Substitutions in a minibinder against a putative HicB family nuclease

The binder covers a surface made of strands, a neighbouring helix and adjoining loops on a putative RNase H-like HicB family nuclease from Bacillota. All structures here, and every gain, loss or neutral effect, are computational estimates rather than measurements.

Target sequence: MAIRRFTAAIAREGKWYVARSLEVEVTSQGETLEEALTNLKEALELYFEDEKIPENFQTPIIAPLEVNICNG

Starting binder, 86 residues: HRARVSLRTVRRAGGYLMEIIRQRASPESIHRFEQQVAAVLERNPGDDEAIFREIMRLVKEQFGIDESNEKIVKAVRKLIRKVRRQ

Here is the predicted structure of the unmutated complex.
């Protein structure tokens, strides 16, 4: 058993927080930020019970962008 | 003592399936779908093929994805496998 760091991208959609892993194709949701993160953690742990962490596992880079939007 | 399939169990096993369907559904629709999957699992204990057929019917009806999509088939099979192991 090993602790691995994963990155969650979280977006609000109505009353829901949708949490998606950036490293693998796993998503969860919850009604609070903490619930969504807990659900994602549990889903990732179960996902990797019989899966190997990829050999090319790399930490994603998080970068904000400023975009000029001129449609209105 | 009767065993019940919880929403937590479905949610834990279905993260890959969730990733595929969230592009076509609101969180409310996905939450309701998870409840329906739990019910399918409860009424078909140990019958993986019946469970697969019922879940695929729900996915097609609610999200418009059918068995020609190899990713959804793999995701549903994976969900069933992981639920069985819990």
């Amino acid at each position: 058993m090993a602790i691995r760091r994963f990155t969650a991208a979280i977006a609000r959609e109505g009353k829901w927080y949708v949490a998606r892993s950036l490293e693998v194709e796993v998503t969860s949701q919850g009604e609070t930020l903490e619930e969504a993160l807990t659900n994602l953690k549990e889903a990732l742990e179960l996902y990797f019970e019989d899966e190997k962490i990829p050999e090319n596992f790399q930490t994603p880079i998080i970068a904000p962008l400023e975009v000029n939007i001129c449609n209105g | 003592h009767r065993a019940r399939v919880s929403l937590r169990t479905v949610r834990r096993a279905g993260g890959y399936l969730m990733e595929i369907i969230r592009q076509r559904a609101s969180p409310e629709s996905i939450h309701r779908f998870e409840q329906q999957v739990a019910a399918v699992l409860e009424r078909n204990p140990g019958d993986d093929e019946a469970i697969f057929r019922e879940i695929m019917r729900l996915v097609k009806e609610q999200f418009g994805i059918d068995e020609s999509n190899e990713k959804i088939v793999k995701a549903v099979r994976k969900l069933i496998r992981k639920v069985r192991r819990q």

The binder's first helix runs from target E42 across to the strands, where binder G15 forms a backbone-to-backbone hydrogen bond with target T27. Its second helix meets target W16 and Q29, and its fourth reaches target E25, L46, D50 and E51. Each variant is made from the current lead, initially the starting design.

The first variant substitutes R to Q at position 12, in the first helix, where the arginine rests against target E42. The change is predicted to be roughly neutral for binding and is not kept. Glutamine preserves the contact and adds a hydrogen bond to E42, while binder E19 gains a salt bridge with target R20, without evident net benefit.

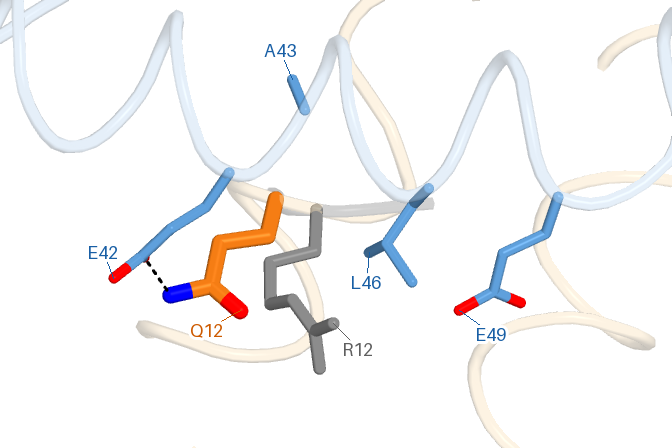
R to Q at position 12 near target E42 and L46, with the old side chain gray, the new one orange and target residues blue. The close-ups each come from a single predicted structure, whose polar contacts are dashed; the discussion ignores those that don't recur across predictions.

Q to F at position 86 alters the binder's terminal residue, which only grazes target L46. In the model, this renders the binder neither more nor less potent, and the current lead stands. The phenylalanine finds no lasting contact, which probably explains the lack of effect.

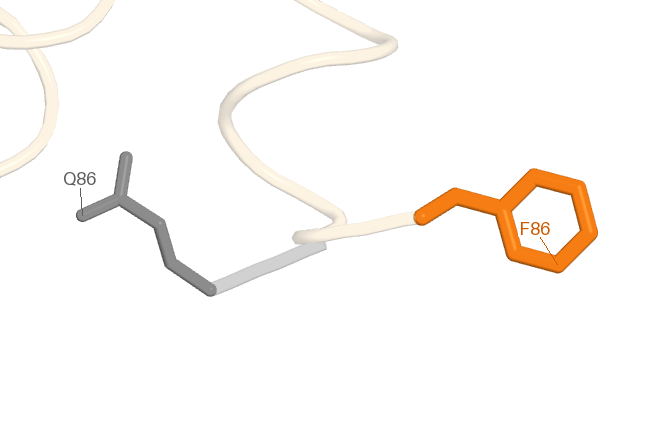
Q to F at position 86, with the old binder laid onto the new pose.

R to K at position 8 comes together with R to E at position 12. Binder R8 forms a salt bridge with target E42, and binder R12 lies against the same glutamate. The pair makes for a worse predicted binder and is dropped. No reliable pose emerges. A new negative charge near E42 may be unfavorable, but the two effects cannot be separated.

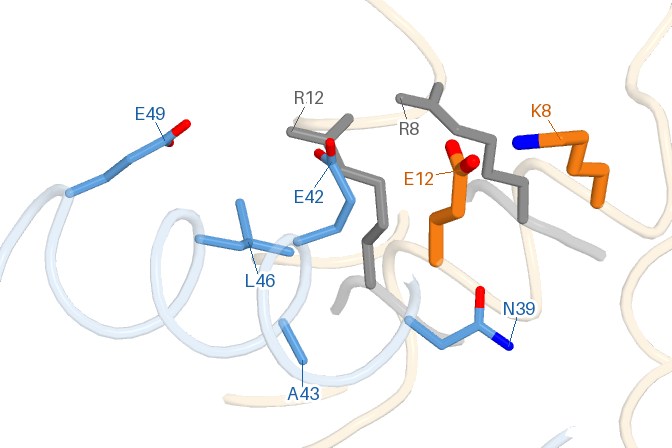
R to K at position 8 and R to E at position 12, near target N39, E42 and L46.

In the second helix, E to F at position 28 replaces a glutamate that lies against target W16 and hydrogen bonds to it. The variant is predicted to perform worse than the current lead. Its placement is uncertain, though phenylalanine's inability to make that hydrogen bond is a plausible cause.

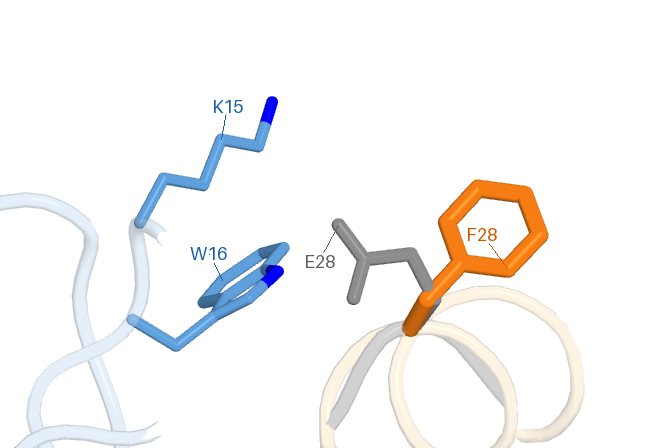
E to F at position 28, beside target K15 and W16.

R to V at position 22 shortens a first-helix side chain that leans on target V18 and T27. Under this substitution the modelled interface becomes much stronger, and the variant becomes the current lead. Valine only brushes those residues, while binder R11 gains a salt bridge with target E42. Removing a long, charged side chain may let the helix settle better.

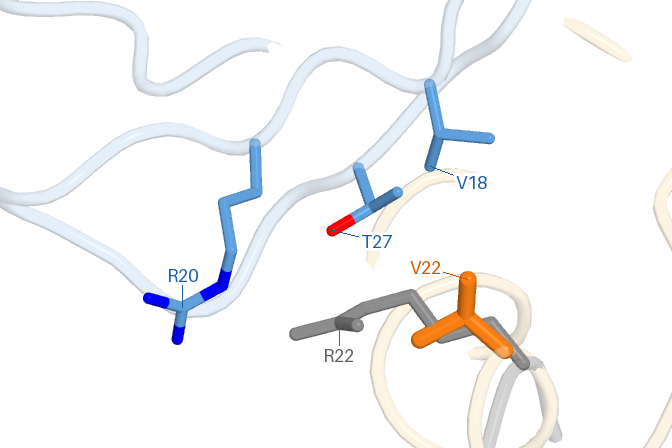
R to V at position 22, with target V18, R20 and T27.

M to H at position 18 changes a first-helix residue lying along target T27, S28 and Q29. This variant is computed to bind far worse and is set aside. It has no dependable pose, so contacts cannot explain the loss. The rigid, polar ring may fit this particular design less readily than flexible methionine.

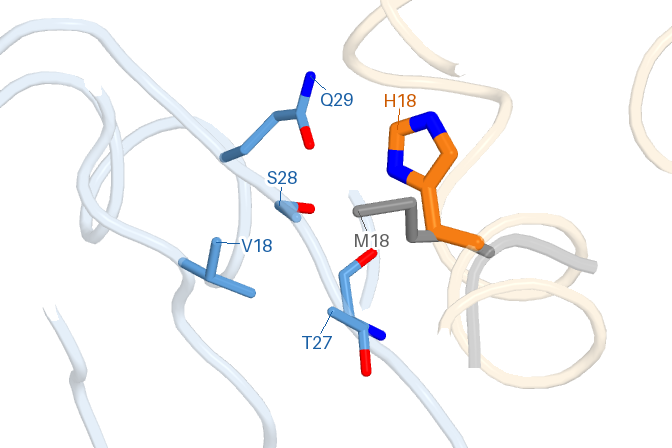
M to H at position 18, with target V18, T27, S28 and Q29.

Y to L at position 16, also in the first helix, removes a ring that rests on target E25. The change is predicted to hurt binding severely and is not kept. Leucine touches target Y47 instead, suggesting that this hydrophobic contact alone does not make up for the tyrosine.

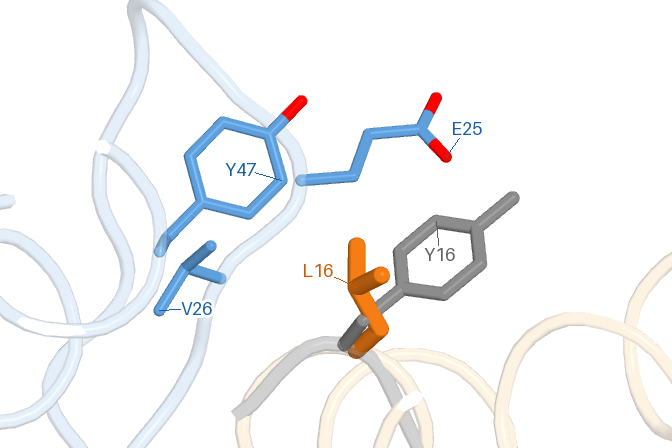
Y to L at position 16, near target E25, V26 and Y47.

R to A at position 11 is paired with K to I at position 71, in the fourth helix. Binder R11 touches and hydrogen bonds to target N39 and forms a salt bridge with target E42, while binder K71 pairs with target E25. The substitutions render the binder far less potent in the prediction and are discarded. The pose is unresolved. Losing these polar interactions is a likely cause, although neither substitution is tested alone.

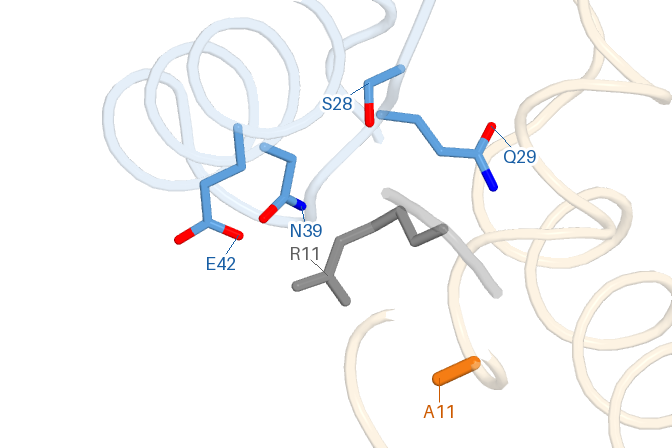
R to A at position 11 near target N39 and E42, with the variant laid onto the earlier design's pose.

Y to P at position 16 again replaces the tyrosine resting on target E25. This makes for a better predicted binder, and P16 joins V22 in the current lead. Proline sits against both target V26 and Y47, whereas leucine reaches only Y47. Although proline often disrupts helices, its compact ring seems to suit this hydrophobic patch.

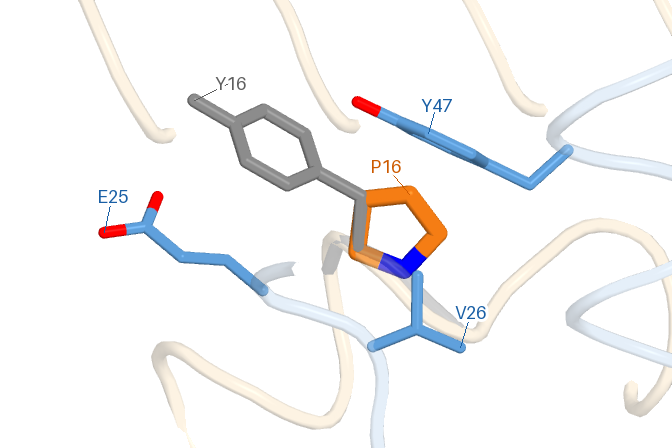
Y to P at position 16, near target E25, V26 and Y47.

With binder P16 in place, M to H at position 18 is tried again, the methionine still lying along target T27, S28 and Q29. The variant is predicted to perform far worse than the current lead. It again cannot be placed reliably, so the proline does not appear to help accommodate histidine.

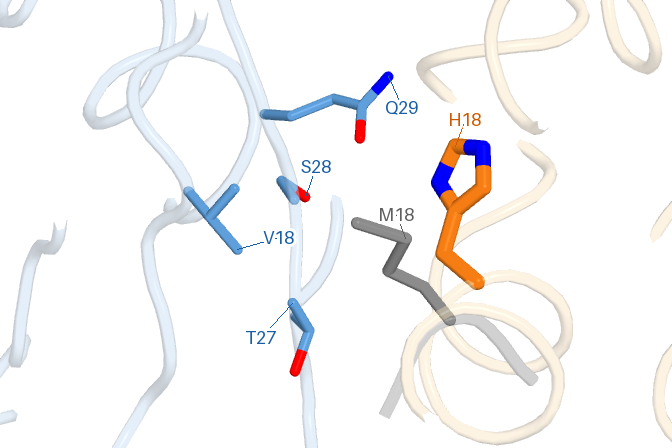
M to H at position 18, beside target T27, S28 and Q29.

E to A at position 19 accompanies K to F at position 78. In the first helix, binder E19 forms a salt bridge with target R20, touches E25 and hydrogen bonds to T27; in the fourth, binder K78 pairs with target E51. Under these substitutions the interface is expected to become stronger, and both enter the current lead. Alanine fits against target E25 and V26 and phenylalanine against target Y47, while binder K82 loses its hydrogen bond to the backbone of target L46. Nonpolar packing apparently outweighs the lost polar interactions, but neither substitution can be credited alone.

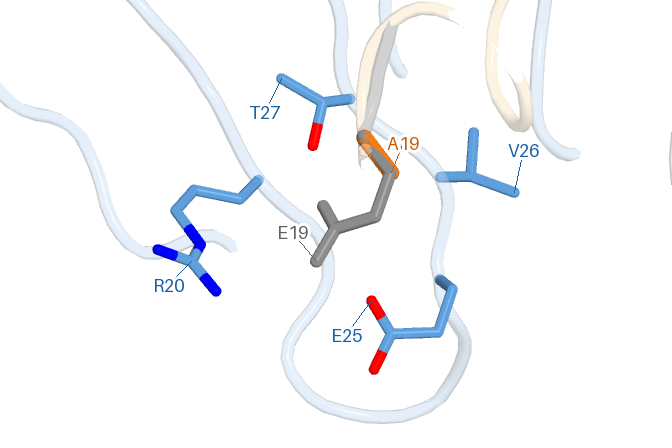
E to A at position 19, with target R20, E25, V26 and T27.

S to A at position 29 affects a second-helix residue with no persistent target contact. The variant is computed to bind about the same and is not retained. Alanine likewise stays clear of the target, consistent with a position outside the interface.

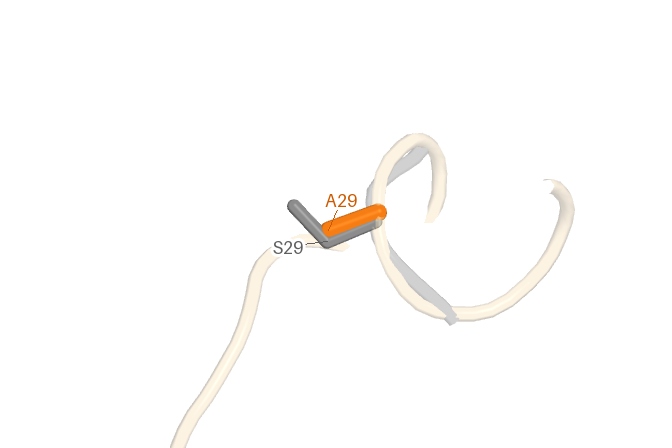
S to A at position 29 of the binder.

M to H at position 18 now comes with R to E at position 32. The methionine covers target T27, S28 and Q29, while the second-helix arginine has no stable partner on the target. The combination is predicted to be about neutral for binding, leaving the current lead in place. Histidine keeps the methionine's contacts and adds a hydrogen bond to Q29. This tolerance could reflect binder A19 and F78, the charge reversal at position 32, or both.

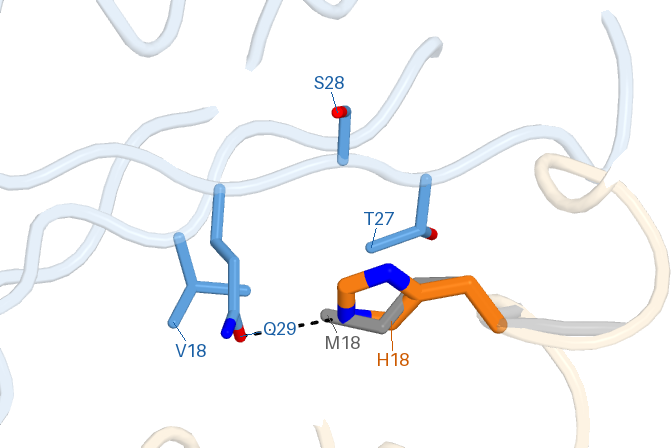
M to H at position 18, shown with target V18, T27, S28 and Q29.

K to E at position 82 reverses the charge of a fourth-helix lysine that lies on target L46 and forms salt bridges with target E49 and D50. In the model, this renders the binder far less potent, and lysine stays. Glutamate still touches L46 but sits close to E49, probably replacing attraction with repulsion.

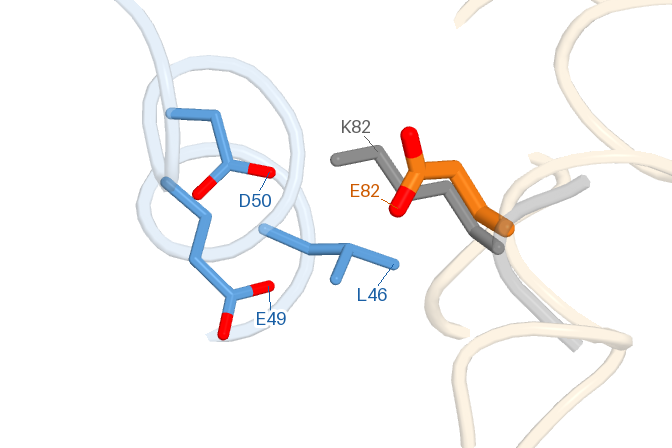
K to E at position 82, with target L46, E49 and D50.

K to F at position 82 instead offers an aromatic ring to the lysine's partners, target L46, E49 and D50. This makes for a much worse predicted binder and is dropped. Phenylalanine contacts L46 and D50 but forms no salt bridges. Taken with the glutamate result, this suggests that the positive charge itself matters.

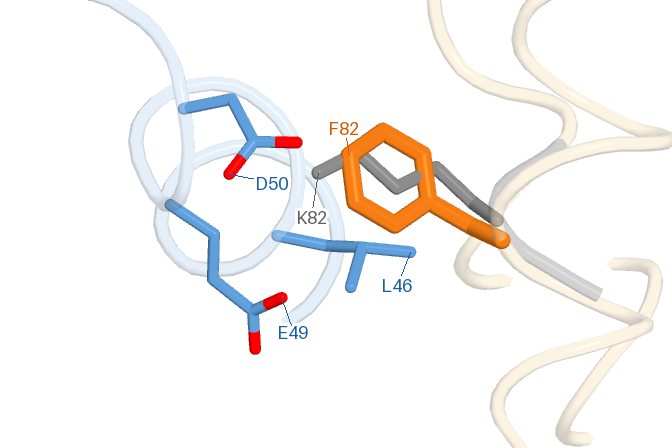
K to F at position 82, with target L46, E49 and D50.

M to S at position 18 shrinks the side chain spanning target T27, S28 and Q29. The variant is predicted to perform worse than the current lead. Serine reaches only T27. Binder R11 gains a salt bridge with target E42 and binder I30 meets target Q29, but these apparently do not offset the reduced coverage of the strand.

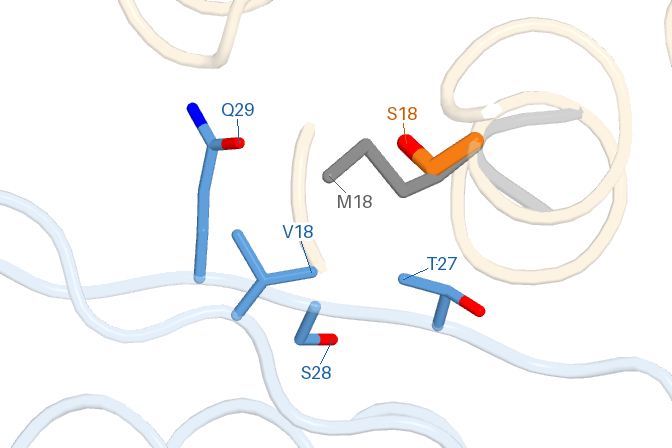
M to S at position 18, near target T27, S28 and Q29.

P to H at position 27 replaces a second-helix proline that sits against target E13 and W16, with a backbone hydrogen bond to target Q29. Under this substitution the modelled interface becomes much weaker, and proline is retained. Histidine keeps those interactions and adds hydrogen bonds to E13 and Q29, so the local contacts do not explain the loss. Binder M18 loses touch with target S28, perhaps indicating a shifted fit.

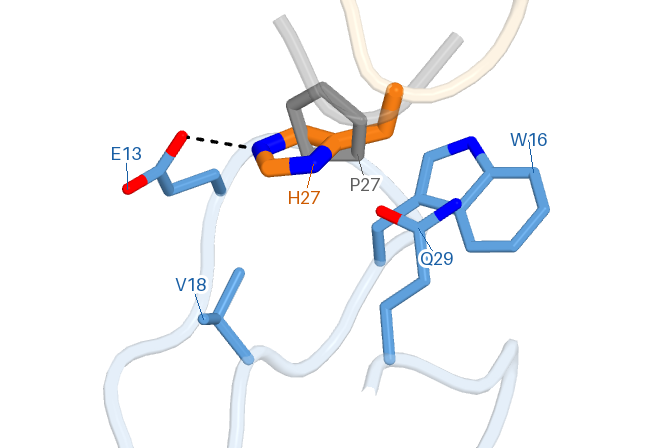
P to H at position 27, with target E13, W16, V18 and Q29.

M to R at position 18 introduces a charge where methionine lies along target T27, S28 and Q29. The variant is computed to bind far worse and is set aside. Arginine touches T27 and S28 and hydrogen bonds to the T27 backbone, but misses Q29. That lost contact and the cost of partly burying a charge may both contribute.

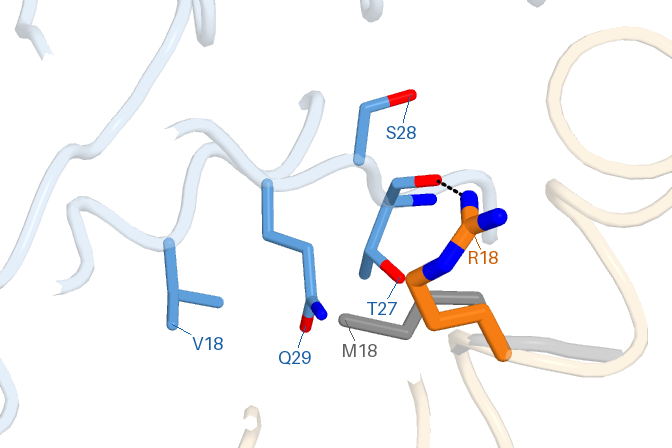
M to R at position 18, near target T27, S28 and Q29.

P to L at position 16 is combined with M to H at position 18. The proline contacts target V26 and Y47, and the methionine target T27, S28 and Q29. The change is predicted to hurt binding and is not kept. Histidine retains the strand contacts and hydrogen bonds to T27 and Q29, while leucine again reaches only Y47. Losing V26 is a plausible cause, though this variant does not isolate it.

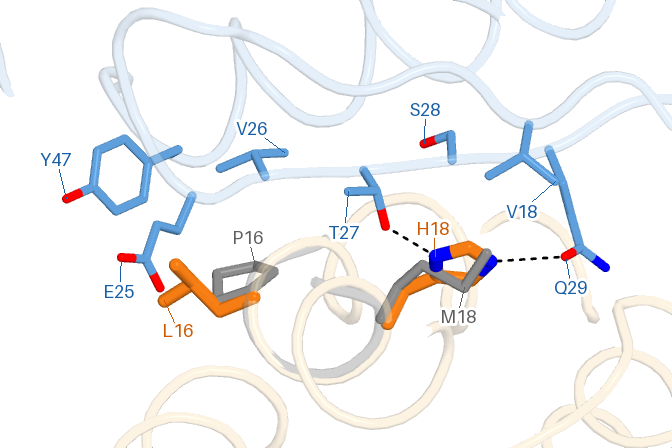
P to L at position 16 and M to H at position 18, with target V26, T27, Q29 and Y47.

The best design overall carries Y to P at position 16, E to A at position 19, R to V at position 22 and K to F at position 78. It is predicted to bind far better than the start, with a confidently modelled interface.

Final sequence: HRARVSLRTVRRAGGPLMAIIVQRASPESIHRFEQQVAAVLERNPGDDEAIFREIMRLVKEQFGIDESNEKIVKAVRFLIRKVRRQ

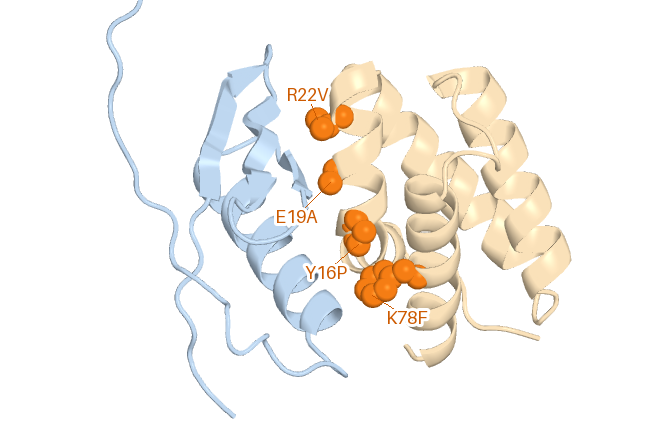
The final complex, with the target pale blue, the binder pale orange and side chains that differ from the start as orange spheres.

The predictions favor a binder with compact, nonpolar side chains along the middle of its first helix. Binder G15 bonds to the backbone of target T27, binder P16 and A19 cover target V26, and valine is preferred to arginine at position 22. Binder F78, tested only together with A19, joins P16 against target Y47. At position 18, methionine is the most dependable cover for target T27 to Q29, with serine and arginine disfavored and histidine tolerated in only one combination. Binder P27, E28 and H31 gather around target W16.

Around this centre, the predictions favor positive charge facing the target's acidic residues: binder R8 at target E42, binder R85 at target D50, and especially binder K82 at target E49 and D50. They argue against removing the charge at position 82, and against the paired replacements tried at positions 8 and 12 and at 11 and 71. They also disfavor leucine at position 16, histidine at 27 and phenylalanine at 28, and added hydrogen bonds alone do not signal better predicted binding.